# A nanobody against a Sarcina DUF4176 protein

The target was a DUF4176 domain-containing protein from an unclassified Sarcina.

Target sequence: MKYDRLLPIGSVIRIRGGKDLLMIMGCNQVNLQTRQLFDYSGVLYPTGYTDDHHVYIFDHDDIEAVYAVGYLDEESRAFQQEAVMENKKLRTGAMTVDELLGTGRSFDR

Starting nanobody, numbered sequentially along the chain: QVQLVESGGGLVQTGGSLRLSCAASGRSISDFAMGWFRQAPGKEREFVSSIDSGGFFPFYANSVKGRFTISRDNAKNTVYLQMNSLKAEDTAVYYCAAWSPAILRPKSLSQVLYWGQGTQVTVSS

Computed backbone of the complex, before any changes:
Amino acid sequence: MKYDRLLPIGSVIRIRGGKDLLMIMGCNQVNLQTRQLFDYSGVLYPTGYTDDHHVYIFDHDDIEAVYAVGYLDEESRAFQQEAVMENKKLRTGAMTVDELLGTGRSFDR
Amino acid sequence: QVQLVESGGGLVQTGGSLRLSCAASGRSISDFAMGWFRQAPGKEREFVSSIDSGGFFPFYANSVKGRFTISRDNAKNTVYLQMNSLKAEDTAVYYCAAWSPAILRPKSLSQVLYWGQGTQVTVSS
């Protein structure tokens, strides 16, 4: 593969070593303190978002199992394609974290 | 400000067990993801184990998986590392660490917000 794939927002996954599930709520997420990029943000399944202390950021490689794939239609596939392209640019340095934050489509943690 | 103080290190024979404790003061550990790192002589500090603020997602380095167990007791403001079936290669200074509760597994040492001073673990044959 020429680039890493990202799961759609709304996917339900299990993190390696954990028994509880997460629902993916965002992609290309940045920790503002360290300015480091993570592939995803997620919240606890089935509870959902409760507060910012229960939003987790992690990478695709942390995922051990996928229990559900988020809803895919023409609109979401277009978003996903752009997100995958941006992820590759960020990982290779062709795009900076500051440029990503200027798009308004990332969650800072 | 958080201060982290490790205890429970010492000398143990191969196959033995130790339990490390990390007592936090200044703030509640419920505000943090917590973990353990270790540094053997002449080597870089390496990840050993972590646990999120809620206790849902423990992680282990492959070298310790199945032998070490991380736990947290928020009421005592303390994190533990139970170390079983110890091997010579486990000899190191073990450091308690705390970081953002959002980060499940730190990507680099720079993501750690607070470090303890370390406790020596020595495993002899």

All structures and binding effects described here came from computation rather than measurement.

## The hydrophobic contacts of CDR2 and CDR3

The first step applied F57L+A102L to the starting design, the initial baseline. In CDR2, F57 lay against target I15, D20, L22, L44 and Y56; in CDR3, A102 made a backbone hydrogen bond with target I57 and touched R109. One would expect this variant to bind more weakly than the baseline. It had no reliable pose, so neither leucine could be singled out, and both were dropped.

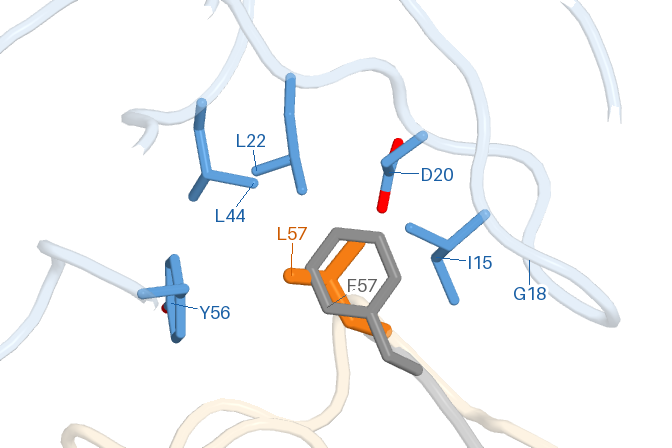
Close-up of F57L near target I15, L22, L44 and Y56, with the old side chain gray, the new one orange and target residues blue. The close-ups each come from a single predicted structure, whose polar contacts are dashed; a bond that most other predictions lack is treated as absent in the text.

Step 2 was L104Y+K107G, both in CDR3. L104 nestled among target I15, Y56 and F58, while K107 bonded to the target's L37 backbone, leaned on F38 and paired with D59. The pair was likely very detrimental to binding and was discarded. No convincing complex emerged; glycine cannot form a salt bridge, and tyrosine may have crowded the hydrophobic patch.

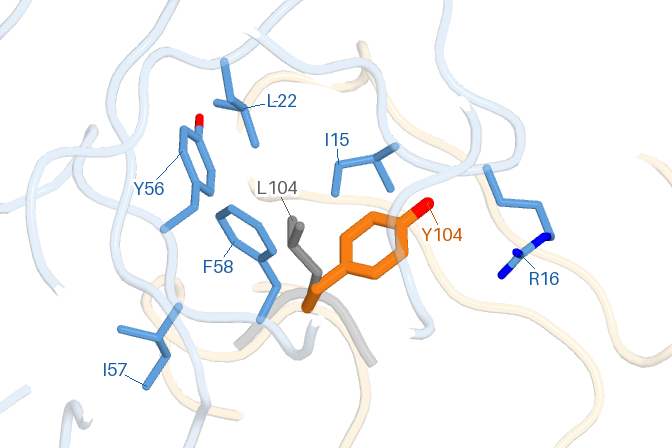
L104Y, laid onto the earlier design's pose, beside target I15, Y56 and F58.

Step 3 made P58K+I103L. The binder's P58 only grazed the target's R16–G18 loop, and I103 rested on target F38 and I57. With these in place, predicted binding was weaker, so the baseline stood. The pose was uncertain, leaving it open whether the long lysine or the differently branched leucine mattered more.

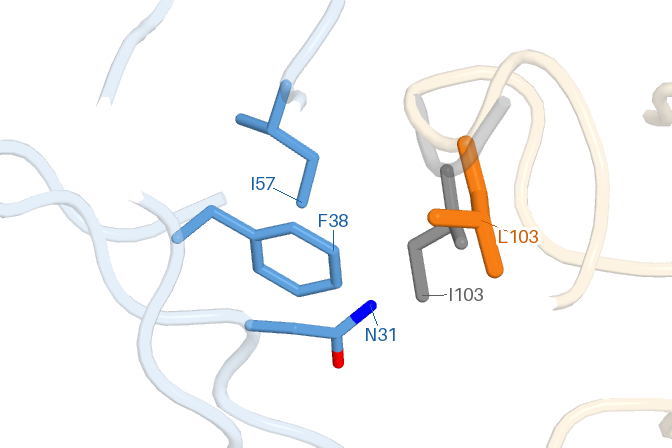
I103L with target N31, F38 and I57.

Step 4, A102Y+L104M, changed the alanine bonded to the target's I57 backbone and the leucine on target I15, Y56 and F58. Once it carried both, the nanobody was predicted to bind more loosely, and neither was kept. Without a dependable pose, I could only suspect that a bulky ring or a flexible methionine fitted poorly along this target strand.

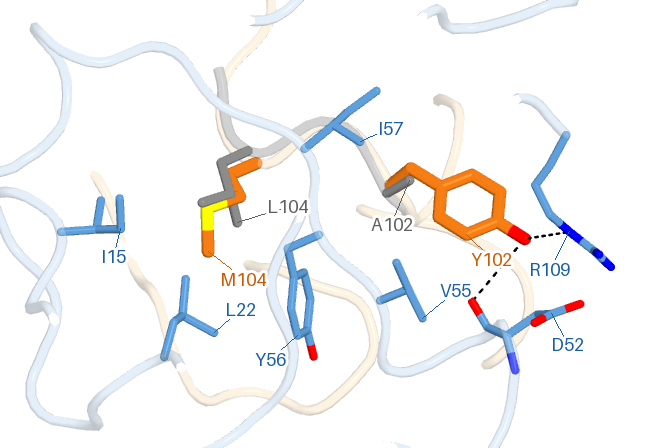
A102Y+L104M among target I15, V55, Y56, I57 and R109.

## The polar rim around target Q36

Step 5 was K107R+Q111E. K107 held its salt bridge to target D59 despite the nearby positive R91, and Q111 touched target T34 and hydrogen-bonded to Q36. The variant was predicted to bind about as well as the baseline, which stayed. Arginine reproduced the lysine's contacts, suggesting that either long cation served. E111 still touched Q36 but lost the hydrogen bond and T34, at no evident net cost.

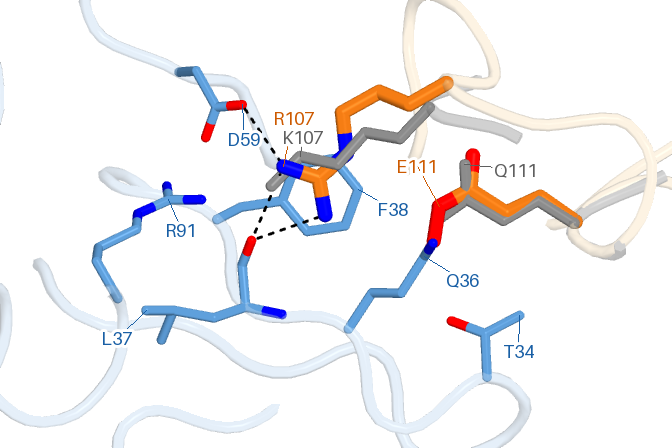
K107R+Q111E with target T34, Q36, L37, F38, D59 and R91.

Step 6 combined R105K+S108Y in CDR3. R105 sat near the like-charged target R16, and S108 hydrogen-bonded to target Q36. One would expect far weaker binding from this variant, and it was set aside. No trustworthy pose was found. Lysine kept the charge, so arginine's shape or the small size of serine may have mattered.

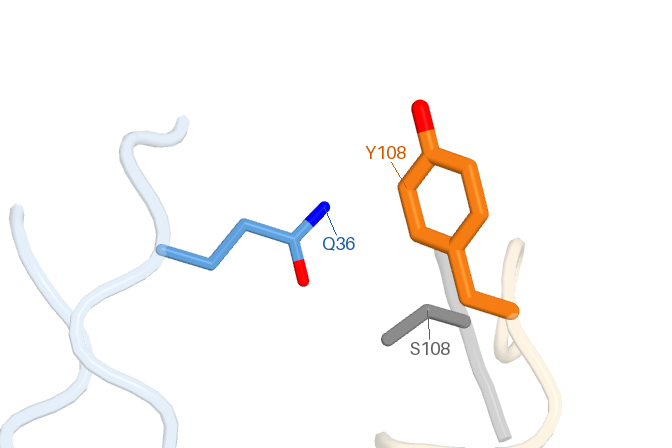
S108Y beside target Q36.

## Target I15 and the glycine loop

Step 7, F57L+L104I, changed the residues that met at target I15, with F57 also reaching L22, L44 and Y56, and L104 reaching Y56 and F58. The pair was likely beneficial for binding and became the baseline. Both kept those hydrophobic partners, though L57 let go of target D20. I104 added a backbone hydrogen bond with target I57, and the binder's P58 gained one with G18. The branched isoleucine may have favored the extended backbone needed for strand pairing. F57L had also featured in step 1, so its partner mutation evidently mattered.

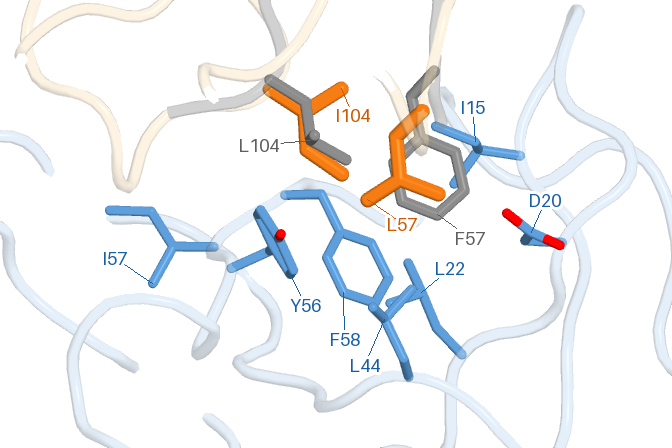
F57L+L104I against target I15, L22, L44, Y56, I57 and F58.

Step 8 made P58L+S110I. P58 now lay against target G18 and bonded to its backbone, whereas S110 in CDR3 had no lasting target contact. With these in place, modelled binding was weaker, and the baseline held. L58 merely brushed target G17–K19, I110 found no partner, and the binder's F59 slid from target R16 and D62 toward the glycines. A larger residue may have sat awkwardly beside this loop, although an indirect effect of I110 was possible.

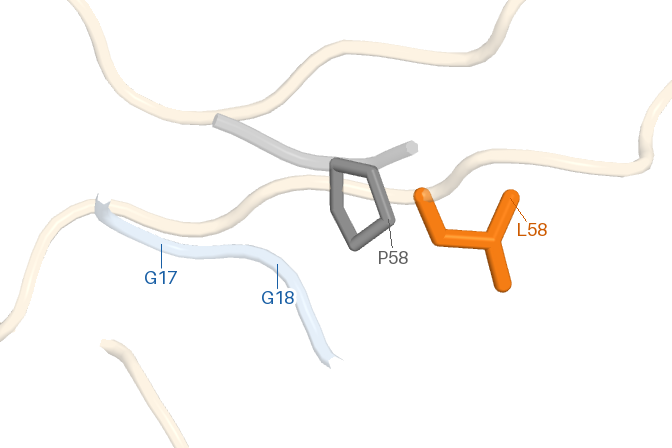
P58L next to target G17 and G18.

Step 9 was F56R+P58A, both in CDR2. F56 touched only target L44, and P58 still held G18. Once so mutated, the nanobody was predicted to bind more tightly, and this became the baseline. R56 kept L44 and added a salt bridge to target D20, while A58 only skimmed the loop. Arginine plausibly suited a spot with both a hydrophobic and an acidic neighbor, though the mutations were not tested apart.

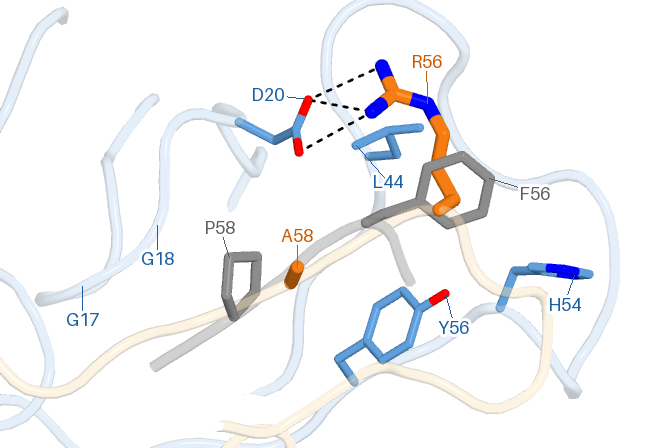
F56R+P58A with target G17, G18, D20 and L44.

## CDR3 from target R16 to N31

Step 10 tried R105E+S110T. In this baseline R105 hydrogen-bonded to the target's R16 backbone, and S110 lay just within reach of target Q36. The variant was predicted to be a much weaker binder and was not retained. It gave no credible pose. Charge reversal seemed the likelier cause, since glutamate could not donate that hydrogen bond and target D59 and D62 lay nearby.

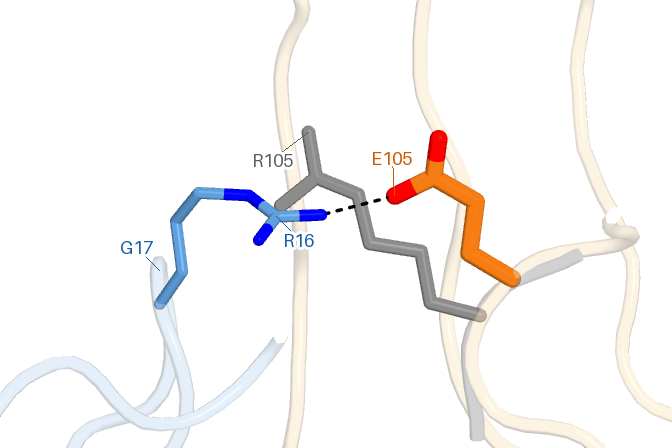
R105E near target R16 and G17.

Step 11 was A102Y+I103F, at the alanine paired with target I57 and the isoleucine on target F38 and I57. One would expect this variant to bind far more weakly, so the baseline remained. Both rings kept the old contacts, Y102 adding target R109 and F103 adding N31, but the binder's R56 lost its salt bridge to D20. The extra bulk may have shifted the nanobody at CDR2's expense.

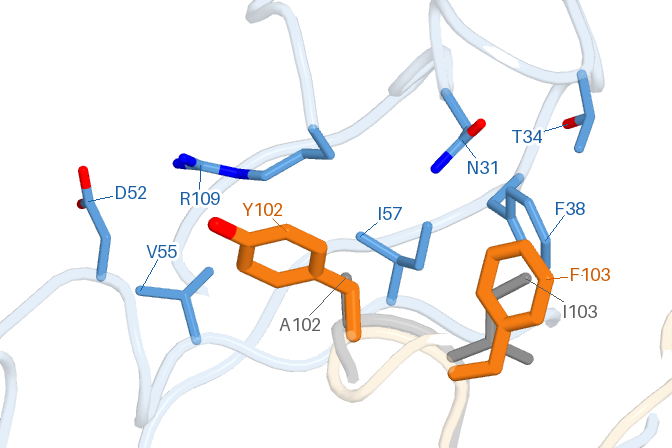
A102Y+I103F with target N31, F38, I57 and R109.

Step 12 made A58P+S100D. A58 hovered by target G17–K19, and S100 in CDR3 hydrogen-bonded to target N31. The pair was likely highly beneficial for binding and was carried forward. The restored proline settled on G18, and D100 kept the bond to N31. The binder's R56 fitted more closely against target D20, L57 regained L22, and F59 returned to R16. Proline may have stiffened CDR2, and aspartate may have been a better hydrogen-bond acceptor, but their shares could not be separated.

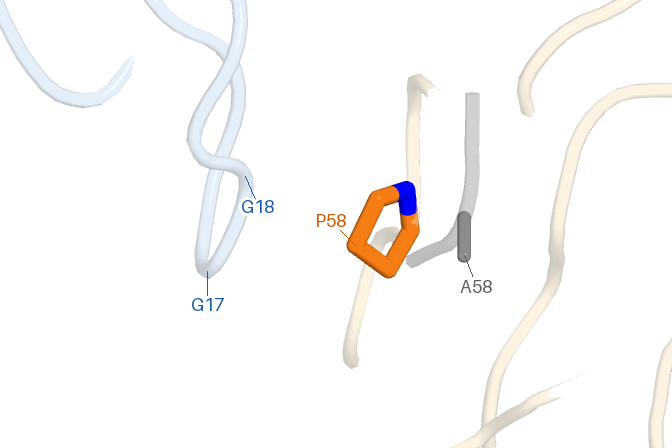
A58P beside target G17 and G18.

## The CDR2 face and the middle of CDR3

Step 13 was L57F+D100E. L57 contacted target I15, D20, L22, L44 and Y56, and D100 bonded to target N31. With these in place, computed binding was far weaker, and both were rejected. E100 kept N31 and reached Q33, but F57 missed I15, while the binder's P58 left G18 and framework Y60 lost its bonds to target R16. The larger side chains may have eased the nanobody away from that loop.

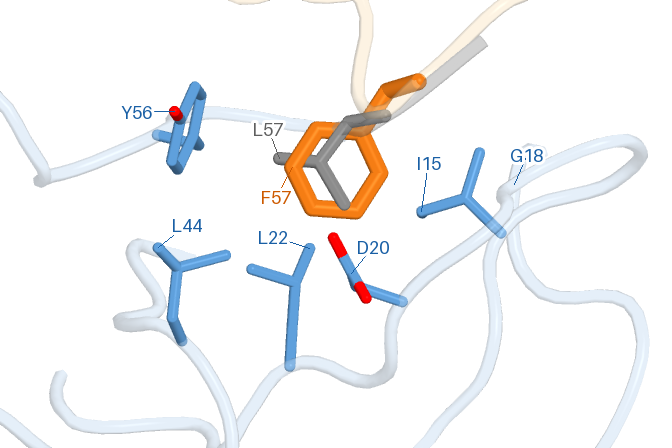
L57F among target I15, D20, L22, L44 and Y56.

Step 14 combined F59K+I103M. The CDR2 residue F59 covered target I15, R16 and D62, and I103 lay on target F38 and I57. Once it carried these, the nanobody was predicted to bind much more loosely, leaving the baseline unchanged. No pose was reliable. Lysine beside target R16 could have been repulsive, and methionine may have fitted less snugly than isoleucine.

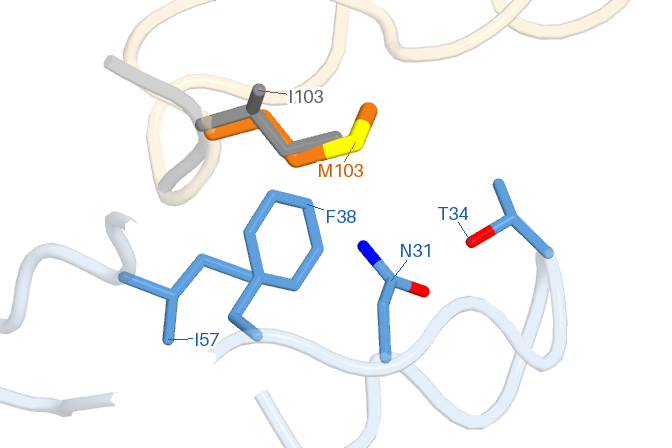
I103M with target N31, T34, F38 and I57.

Step 15 was I103Y+R105N. I103 sat on target F38 and I57, and R105 by now formed salt bridges with target D59 and D62. This variant was predicted to be a far weaker binder and went no further. Y103 kept its partners and hydrogen-bonded to target Q36, but N105 made no persistent contact, and the binder's R56 parted from D20. The lost salt bridges probably outweighed the new bond; as in step 11, a ring at 103 coincided with the loss of D20.

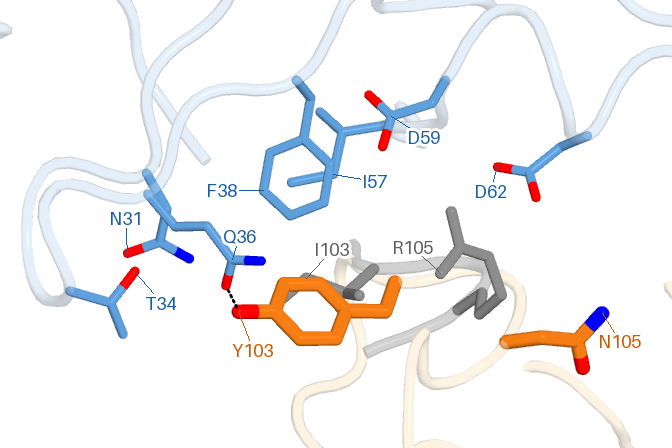
I103Y+R105N with target Q36, F38, I57, D59 and D62.

Step 16, L57V+R105Y, replaced the leucine spanning target I15, L22, L44 and Y56 and the arginine paired with target D59 and D62. One would expect much weaker binding than for the baseline, which was retained. The complex could not be placed with confidence. Valine may have been too short for the patch, and tyrosine offered the aspartates no positive charge.

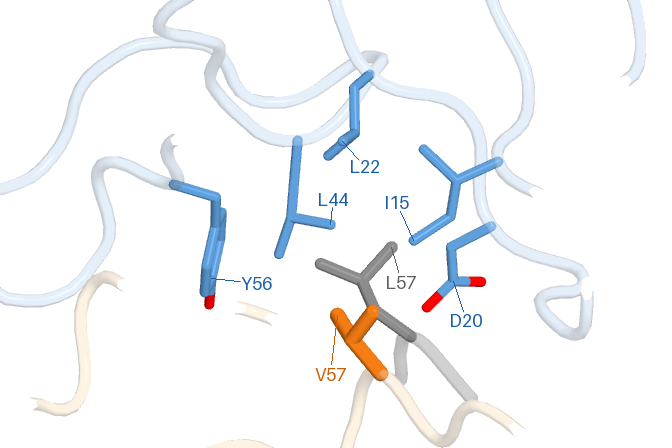
L57V facing target I15, L22, L44 and Y56.

Step 17 made D52S+P58H in CDR2. The binder's D52 scarcely reached target Y56, and P58 rested on target G18. The pair was likely detrimental to binding and was not adopted. S52 had no stable contact, and H58 only grazed the glycines. The binder's R56 loosened against target D20, L57 left L22, and F59 left R16. This undid gains from step 12, hinting that proline helped position CDR2.

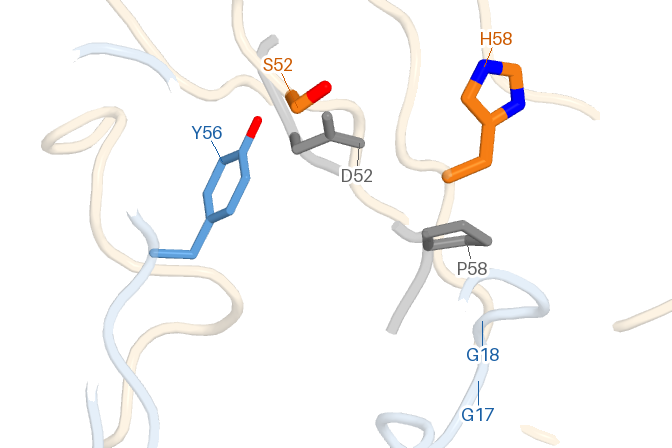
D52S+P58H with target G17, G18 and Y56.

## The whole interface

The best design came from step 12 and carried F56R+F57L+S100D+L104I relative to the start. It had a confidently modelled interface and was predicted to bind far more tightly than the starting nanobody.

Final sequence: QVQLVESGGGLVQTGGSLRLSCAASGRSISDFAMGWFRQAPGKEREFVSSIDSGGRLPFYANSVKGRFTISRDNAKNTVYLQMNSLKAEDTAVYYCAAWDPAIIRPKSLSQVLYWGQGTQVTVSS

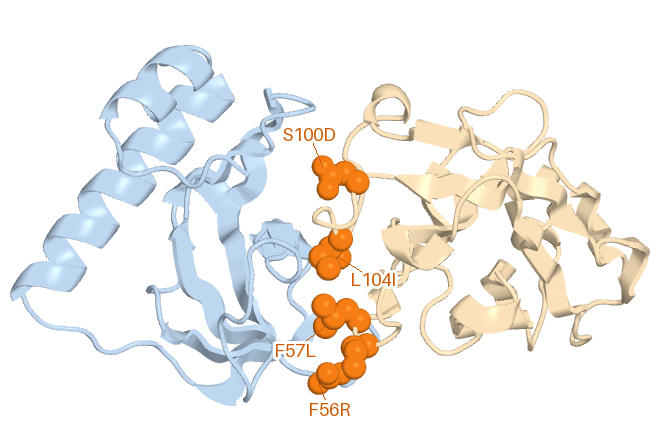
The whole final complex, with the target pale blue, the binder pale orange and side chains that differ from the start as orange spheres.

Because mutations came in pairs, preferences at single positions remained inferences. The predictions favored a compact hydrophobic center: binder L57 and I104 on the patch around target I15 and Y56, F59 over I15 and R16, and I103 on F38 and I57. A small A102 joined I104 in backbone pairing with target I57. Binder P58 suited the glycine loop, which framework Y60, N62 and K65 also held through target R16 and G17.

Around that center, the predictions favored positive side chains facing the target's acids: binder R56 at D20, R105 at D59 and D62, lysine or arginine at 107 for D59, and the unmutated K65 at E64. A short hydrogen-bonding residue at 100, aspartate in the best design, suited target N31, while Q111 appeared more forgiving. The changes to avoid were bulky residues at binder positions 58 and 102, replacements of I103 or R105, and loss of the charge at 107, since every variant carrying one was predicted to bind more weakly, even when it gained contacts.